Scientist: The target is a type VI secretion system domain-containing protein from Pseudomonas viridiflava.

Target sequence: TPFADPATRAWVAASVMPHLQTNSAPRKVEVADTQPAWEVALEAALPILRKDGLKAAVQLLKQGLQKAQGGRARFFWQFALARLCFVAKKYELAKAQLETLDQTLQESGLHAWEPDLALGVLHLLHSCCELLPQNHVVRERKEEIYRRLCHLGLEVVLE

Starting nanobody sequence: QVQLQESGGGLVQAGGSLRLSCAKSGRTFSIYKMGWFRQAPGKEREFVAAIYLYSGSTNYADSVKGRFTILRDKGMNTAYLQMNSLEPEDTAVYYCAALDDGDLLDDDDIFWGQGTQVTVSS

Predicted structure:
């Protein structure tokens, strides 16, 4: 069956975690070269969030943001912070951060932004709107985001 | 909830190729990683490949490195497993998995597909 007992789930969880080879320390470096530092840091921050709370987890990501070089790198670190806040169920805080990222996408003047990243920001922003208390402002924003998601989704499929 | 729909399995001769697809749907923005596992008759389920949806970074089991490639679409809704140079030992039911980090209720919320059979004949 697709459902696993507790022992099988523990085995599967161990199998999906990245496997670190001893003589493949250069391969761990290669994984770091192919997996950006912001994603590694976000994944490391999740257990810290669970154990020590949001403030502690945010500090890990802020250290990376402080060292980020260039606007694109800073964008991804800010996205990681927003995602951390979302995971912590701080939806108003996550929304505020995602609104800033959305504004950055629009104001950069570069319509060559990667569609996957734009979709990620807008999908998460939409989720924040769904999870916040509903009023006319939140509903109107959610509908606007939805229209933009539909537009971007069509363009991504057509490429 | 999150639903995973697999396709692309079948019968192929050794040396051949297949591409598996897994589409996710439902409330999916907490899904940050997708992957493939397989289970041969009489054996335990084993990891095959995984991809981080936002970065595109990948991991592979040693037994499939160089032969299998995991990919995702630009919309981050579908993971693909391109399987080349298939061997009879690759015969198994292949399961799609998706890993959720969105509400912290359990460390390892994993959603599973129903599986698709891959059979490699000699």
């Amino acid at each position: 069956t697709p459902f696993a007992d507790p022992a099988t789930r523990a085995w599967v969880a161990a199998s999906v975690m990245p496997h670190l080879q001893t003589n493949s320390a250069p391969r761990k470096v290669e994984v770091a070269d192919t997996q950006p530092a912001w994603e590694v840091a976000l994944e490391a921050a999740l257990p810290i969030l669970r154990k020590d709370g949001l403030k502690a987890a945010v500090q890990l990501l802020k250290q990376g943001l402080q060292k980020a070089q260039g606007g694109r790198a800073r964008f991804f670190w800010q996205f990681a912070l927003a995602r951390l806040c979302f995971v912590a169920k701080k939806y108003e805080l996550a929304k505020a951060q995602l609104e800033t990222l959305d504004q950055t996408l629009q104001e950069s003047g570069l319509h060559a932004w990667e569609p996957d990243l734009a979709l990620g920001v807008l999908h998460l922003l939409h989720s924040c709107c769904e999870l916040l208390p509903q009023n006319h402002v939140v509903r109107e924003r959610k509908e606007e985001i939805y229209r933009r998601l539909c537009h971007l989704g069509l363009e991504v499929v057509l490429e | 909830q999150v639903q995973l729909q697999e396709s692309g399995g079948g019968l192929v001769q050794a040396g051949g190729s297949l591409r598996l697809s897994c589409a996710k749907s439902g409330r999916t923005f907490s899904i940050y990683k997708m992957g493939w596992f397989r289970q041969a008759p009489g054996k335990e389920r084993e990891f095959v490949a995984a991809i981080y949806l936002y970065s595109g970074s990948t991991n592979y089991a040693d037994s499939v490195k160089g032969r299998f490639t995991i990919l995702r679409d630009k919309g981050m809704n579908t993971a693909y497993l391109q399987m080349n140079s298939l061997e009879p030992e690759d015969t198994a039911v292949y399961y799609c998995a998706a890993l959720d980090d969105g509400d912290l209720l359990d460390d390892d919320d994993i959603f599973w597909g129903q599986g698709t059979q891959v059979t490699v004949s000699s």

Colleague: Every structure and shift in binding here is predicted, not measured.

Scientist: Binder Tyr54 rests against target Phe79 and hydrogen-bonds to Arg83. Is changing tyrosine 54 to leucine an upgrade?

Colleague: No, it's a predicted downgrade, with no reliable pose. Leucine cannot supply that hydrogen bond, which may matter in this setting. The starting design remains our reference.

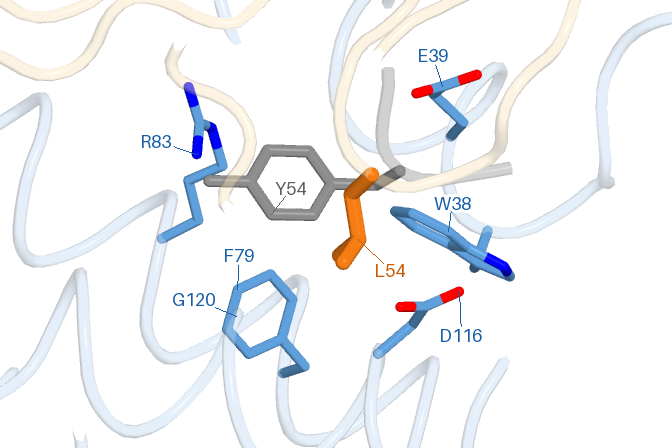
Tyrosine 54 to leucine, with the old side chain gray, the new orange, and target residues, including Phe79 and Arg83, blue. Each close-up shows one of several predicted models, with close polar atoms joined by dashes; some don't hold up in repeat predictions, and the text doesn't count them.

Scientist: Would phenylalanine 29 to lysine with tyrosine 52 to aspartate be worth keeping?

Colleague: Phe29 grazes target Arg83 and Ser127; Tyr52 contacts target Gln35 and Glu39 and hydrogen-bonds to Glu43. Predicted binding declines, so no. The pose is uncertain, but those glutamates might repel aspartate.

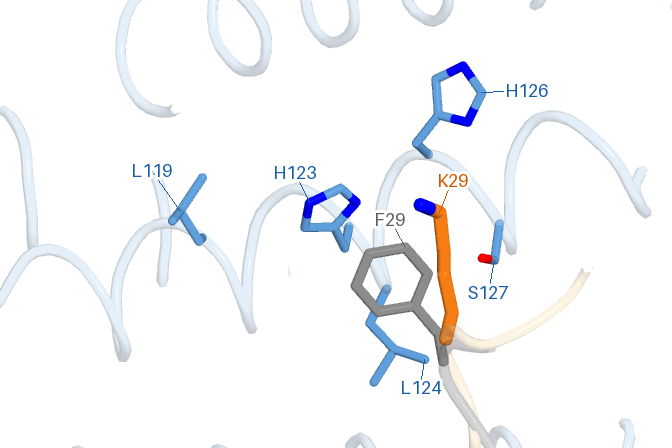
Phenylalanine 29 to lysine, overlaid on the earlier pose, with target His123 and Ser127.

Scientist: Binder Leu104 touches target Leu49 and Val87, and binder Asp107 salt-bridges to target Arg50. How do you rate leucine 104 to serine with aspartate 107 to glutamate?

Colleague: Negative for predicted affinity, with no dependable pose. Glutamate keeps the charge, so losing leucine's hydrophobic contact is a plausible but unisolated cause.

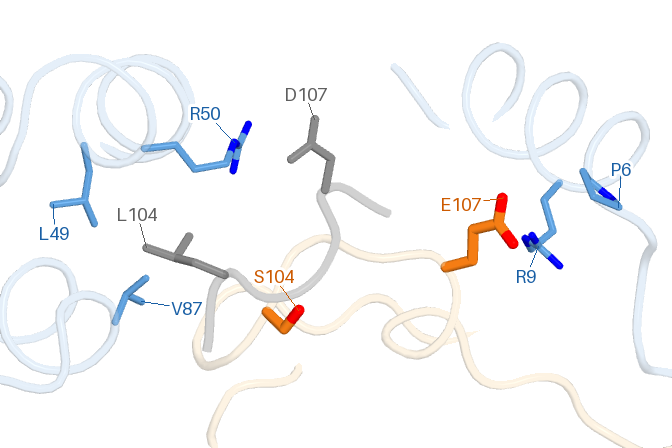
Leucine 104 to serine and aspartate 107 to glutamate, overlaid on the earlier pose, with target Leu49, Arg50 and Val87.

Scientist: How would you classify phenylalanine 29 to tryptophan with aspartate 107 to methionine, replacing that same glancing ring and bridging acid?

Colleague: Affinity-reducing, in the prediction. The mutant cannot be placed confidently; extra bulk or the missing charge could be responsible.

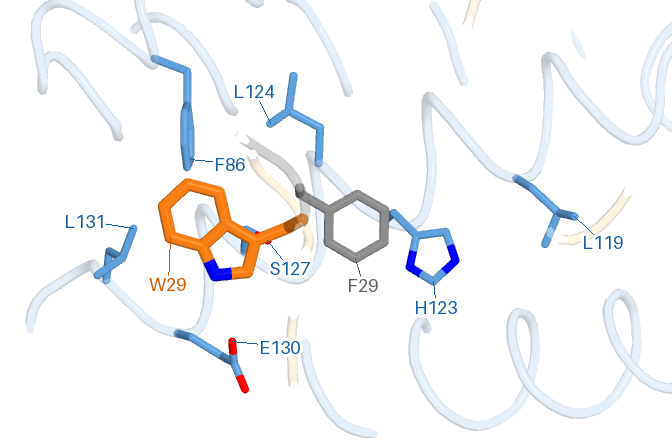
Phenylalanine 29 to tryptophan, with target His123, Leu124 and Ser127.

Scientist: Does a mutant with threonine 28 to serine, phenylalanine 29 to isoleucine and aspartate 100 to leucine hold on more tightly? Apart from Phe29's light touch, these lack steady target contacts.

Colleague: Seemingly yes, as modelled, and it becomes the reference. The pose shifts: binder Ser28 and Ser30 make backbone hydrogen bonds with target Ser127, Ser30 leaving Arg83. Binder Tyr32 meets target Arg83, and binder Arg45 pairs with target Asp5. Ile29 only brushes the target and Leu100 has no steady partner, so the benefit may come from repositioning.

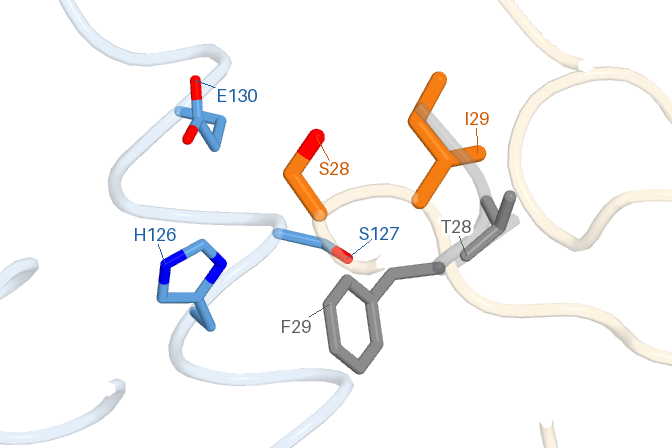
Phenylalanine 29 to isoleucine and threonine 28 to serine, the old binder overlaid on the new pose, with target Ser127 and Glu130.

Scientist: Is the binder improved by threonine 58 to glutamate with asparagine 59 to arginine?

Colleague: Thr58 has no stable contact, and Asn59 skims target Ala32. It appears not; predicted binding worsens sharply. No trustworthy pose emerges, and those sparse contacts don't explain the drop.

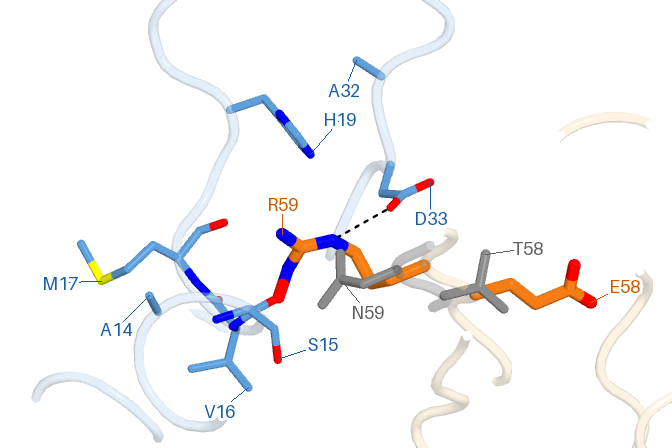
Asparagine 59 to arginine and threonine 58 to glutamate, with target Ala14 and Ala32.

Scientist: Is aspartate 101 to phenylalanine with aspartate 108 to glutamine an upgrade?

Colleague: Asp101 salt-bridges to target Arg83 and touches Phe86; Asp108 lies against target Phe3. It's a computed downgrade. The pose is unresolved, but removing Arg83's charge partner probably contributes.

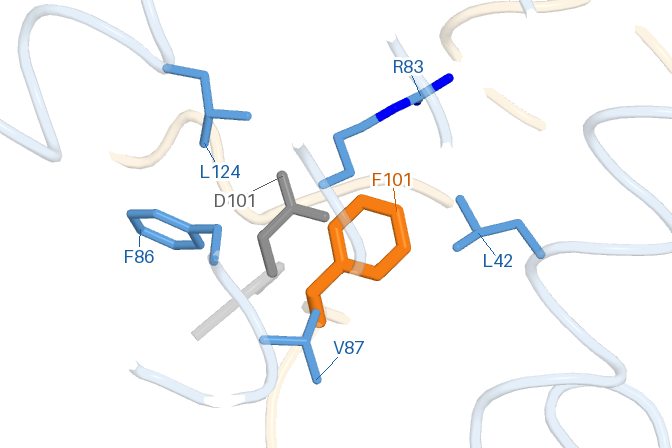
Aspartate 101 to phenylalanine, with target Arg83 and Phe86.

Scientist: Binder Tyr52 now contacts target Glu39 and hydrogen-bonds to Glu43. Would tyrosine 52 to arginine be worth keeping?

Colleague: Yes, predicted binding improves, making this the reference. Arg52 salt-bridges to both glutamates and touches target Gln35, while the pose shifts and binder Arg45 loses target Asp5. This lone change suggests that positive charge suits the acidic patch.

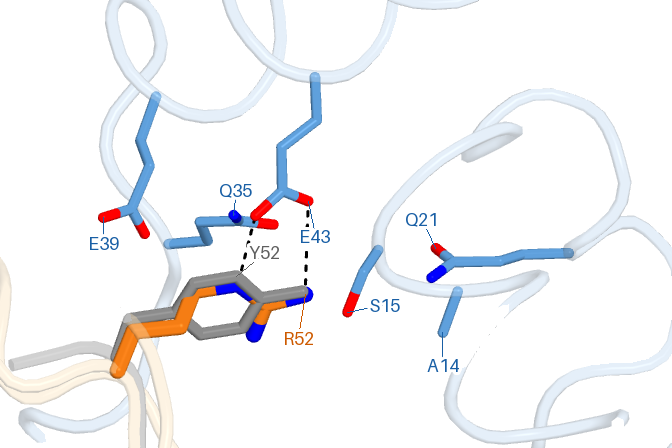
Tyrosine 52 to arginine, with target Gln35, Glu39 and Glu43.

Scientist: Rate tyrosine 54 to lysine with leucine 105 to phenylalanine.

Colleague: Tyr54 sits against target Phe79, Arg83 and Gly120, and Leu105 against target Leu49, Arg50 and Val87. Strongly negative for expected affinity, without a credible pose. Lysine may be repelled by Arg83, or phenylalanine may fit poorly.

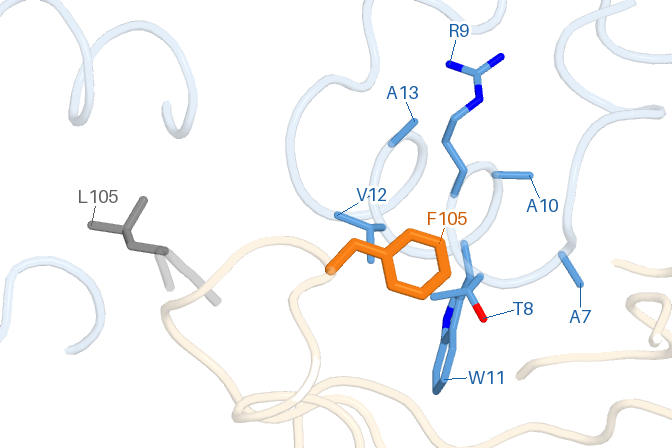
Leucine 105 to phenylalanine, overlaid on the earlier pose, with target Trp11 and Val12.

Scientist: Classify tyrosine 54 to leucine with aspartate 101 to glutamate. Tyr54 has those same neighbours, and Asp101 still engages target Arg83 and Phe86.

Colleague: Affinity-enhancing, by prediction, and both changes enter the reference. Leu54 nestles among target Trp38, Phe76, Phe79 and Leu117. The longer Glu101 keeps its predecessor's contacts and reaches target Leu124, whose backbone now hydrogen-bonds with binder Ser30. Leucine alone fares worse in the starting design, so its value may depend on Glu101 or the intervening changes, or glutamate may supply the gain.

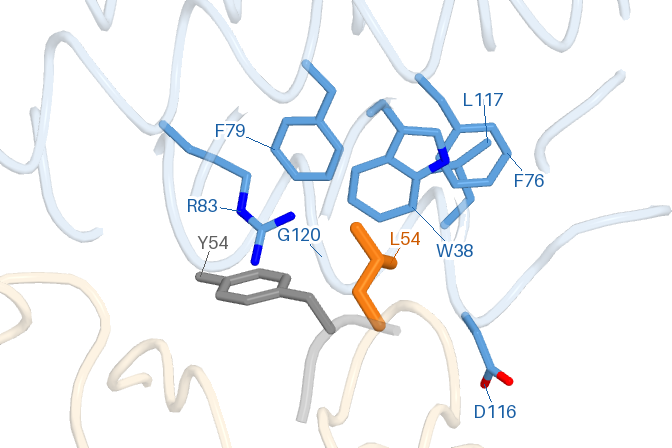
Tyrosine 54 to leucine, with target Trp38, Phe76, Phe79 and Leu117.

Scientist: Does the grip tighten with leucine 54 to tyrosine, serine 55 to aspartate and aspartate 108 to tyrosine?

Colleague: Leu54 occupies that hydrophobic cluster, Ser55 touches target Pro36 and Trp38 and hydrogen-bonds to Glu39, and Asp108 meets target Thr1. Seemingly not; the modelled grip loosens greatly. Placement is uncertain, though aspartate beside Glu39 could be repulsive.

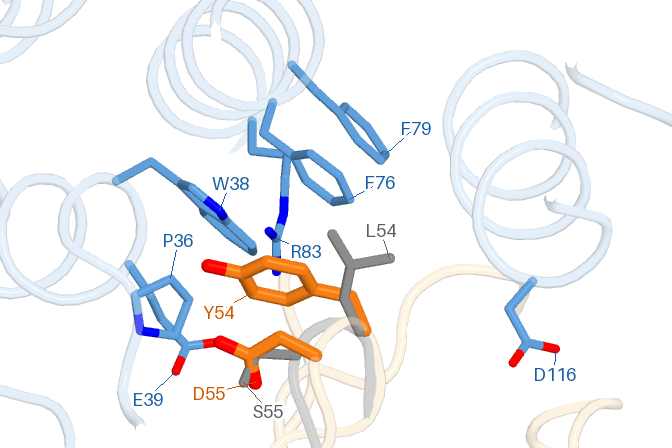
Leucine 54 to tyrosine and serine 55 to aspartate, overlaid on the earlier pose, with target Trp38, Glu39 and Phe79.

Scientist: Is the binder improved by arginine 52 to asparagine with asparagine 59 to arginine?

Colleague: Arg52 bridges target Glu39 and Glu43 and hydrogen-bonds to the backbone of target Ala14, which Asn59 brushes. It appears not; computed binding is far worse. Asn52 hydrogen-bonds to Glu39, Arg59 touches target Pro18, and binder Lys33 trades target Ser15 for Glu43. Losing Arg52's bridges probably hurts, although Arg59 also appears in the earlier steep decline.

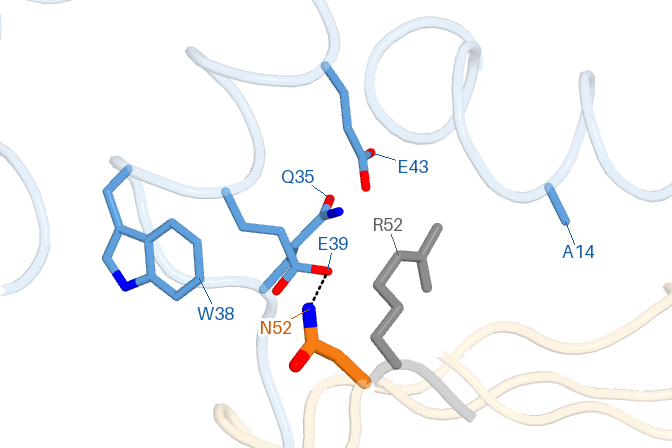
Arginine 52 to asparagine, with target Glu39 and Glu43.

Scientist: Is combining isoleucine 29 to methionine, asparagine 59 to histidine and aspartate 107 to asparagine an upgrade?

Colleague: Ile29 and Asn59 graze target Ser127 and Ala14 respectively, while Asp107 now rests on target Val12. No, it's a predicted sideways move, so the reference stands. Met29 and Asn107 keep those contacts, and His59 skims target Ala32. With no salt bridge left at 107, its charge seems dispensable.

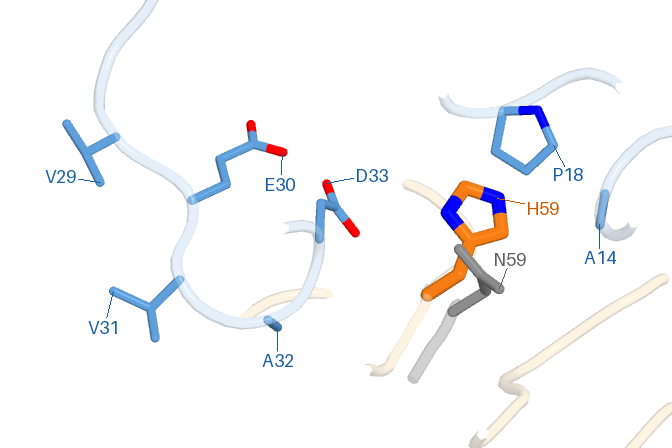
Asparagine 59 to histidine, with target Ala14 and Ala32.

Scientist: Binder Leu99 leans on target Trp11. Would leucine 99 to serine be worth keeping?

Colleague: Not especially; predicted binding barely changes, and leucine stays. Ser99 still touches Trp11 and adds a hydrogen bond to it, perhaps offsetting the smaller hydrophobic surface.

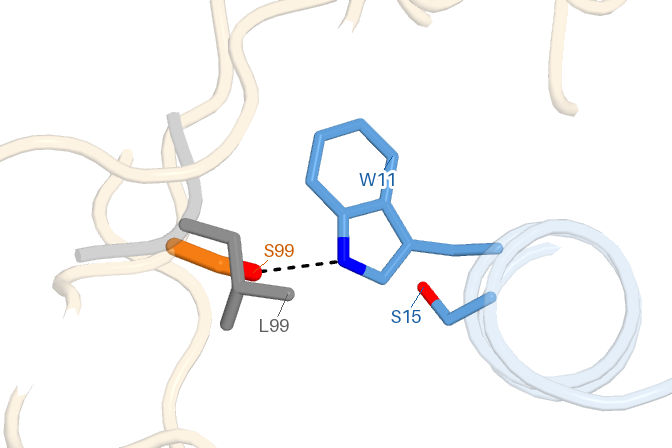
Leucine 99 to serine, with target Trp11 and Ser15.

Scientist: Rate aspartate 106 to glycine, aspartate 107 to glycine and isoleucine 110 to threonine together.

Colleague: Asp106 lacks a steady partner, Asp107 touches target Val12, and Ile110 touches target Trp11. Most likely null for computed affinity, leaving the reference unchanged. Both glycines brush Val12 and Thr110 retains Trp11, suggesting that the original side chains aren't essential.

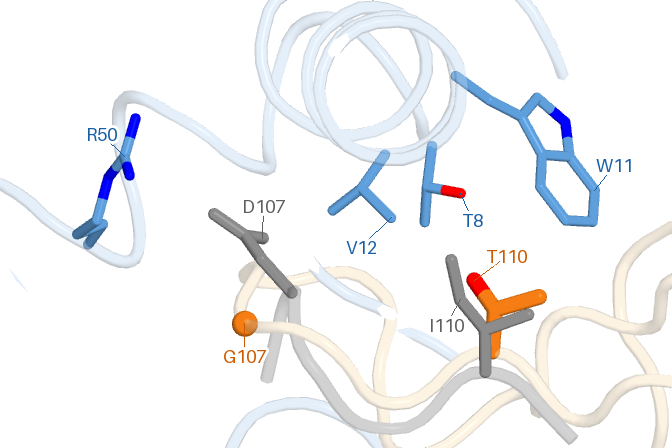
Isoleucine 110 to threonine and aspartate 107 to glycine, with target Trp11 and Val12.

Scientist: Classify the mutant with serine 57 to glycine, leucine 99 to tyrosine and glutamate 101 to proline.

Colleague: Ser57 contacts target Gln35 and hydrogen-bonds to Glu39, Leu99 meets target Trp11, and Glu101 engages target Arg83, Phe86 and Leu124. Strongly affinity-reducing, as predicted. Gly57 only grazes Gln35, Tyr99 skims target Val12, and Pro101 keeps just Phe86. The lost salt bridge, hydrogen bond and packing may all contribute.

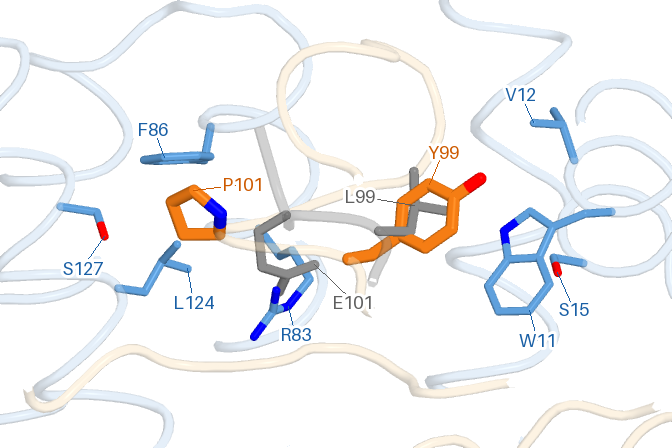
Glutamate 101 to proline and leucine 99 to tyrosine, with target Trp11, Arg83 and Phe86.

Scientist: Which design is best overall?

Colleague: The one carrying Ser28, Ile29, Arg52, Leu54, Leu100 and Glu101. Its predicted binding is far better than the starting design's, with moderate confidence in the interface.

Its sequence: QVQLQESGGGLVQAGGSLRLSCAKSGRSISIYKMGWFRQAPGKEREFVAAIRLLSGSTNYADSVKGRFTILRDKGMNTAYLQMNSLEPEDTAVYYCAALLEGDLLDDDDIFWGQGTQVTVSS

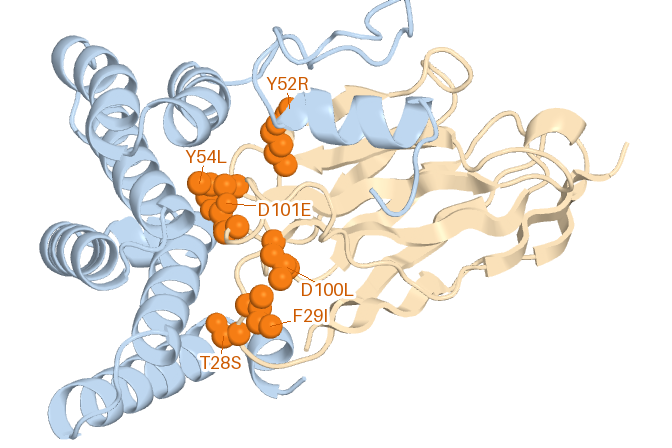
The whole final complex, target pale blue and binder pale orange, with side chains that differ from the start as orange spheres.

Scientist: What does this target want from a binder?

Colleague: The predictions favor complementary charges: arginine at binder position 52 for target Glu39 and Glu43, and an acid at 101 for target Arg83. In that setting, they favor leucine at 54 among the target's aromatic rings, small hydrogen-bonding residues at 55 and 57 beside Glu39, and leucines at 104 and 105 against target Leu46 and Val87. Binder Phe37 and Phe47 help cover target Trp11, where Ser99 or Thr110 is tolerated.

They disfavor acids at binder positions 52 and 55, lysine at 54, arginine at 59, and losing the charge at 101, though each warning comes from combined changes.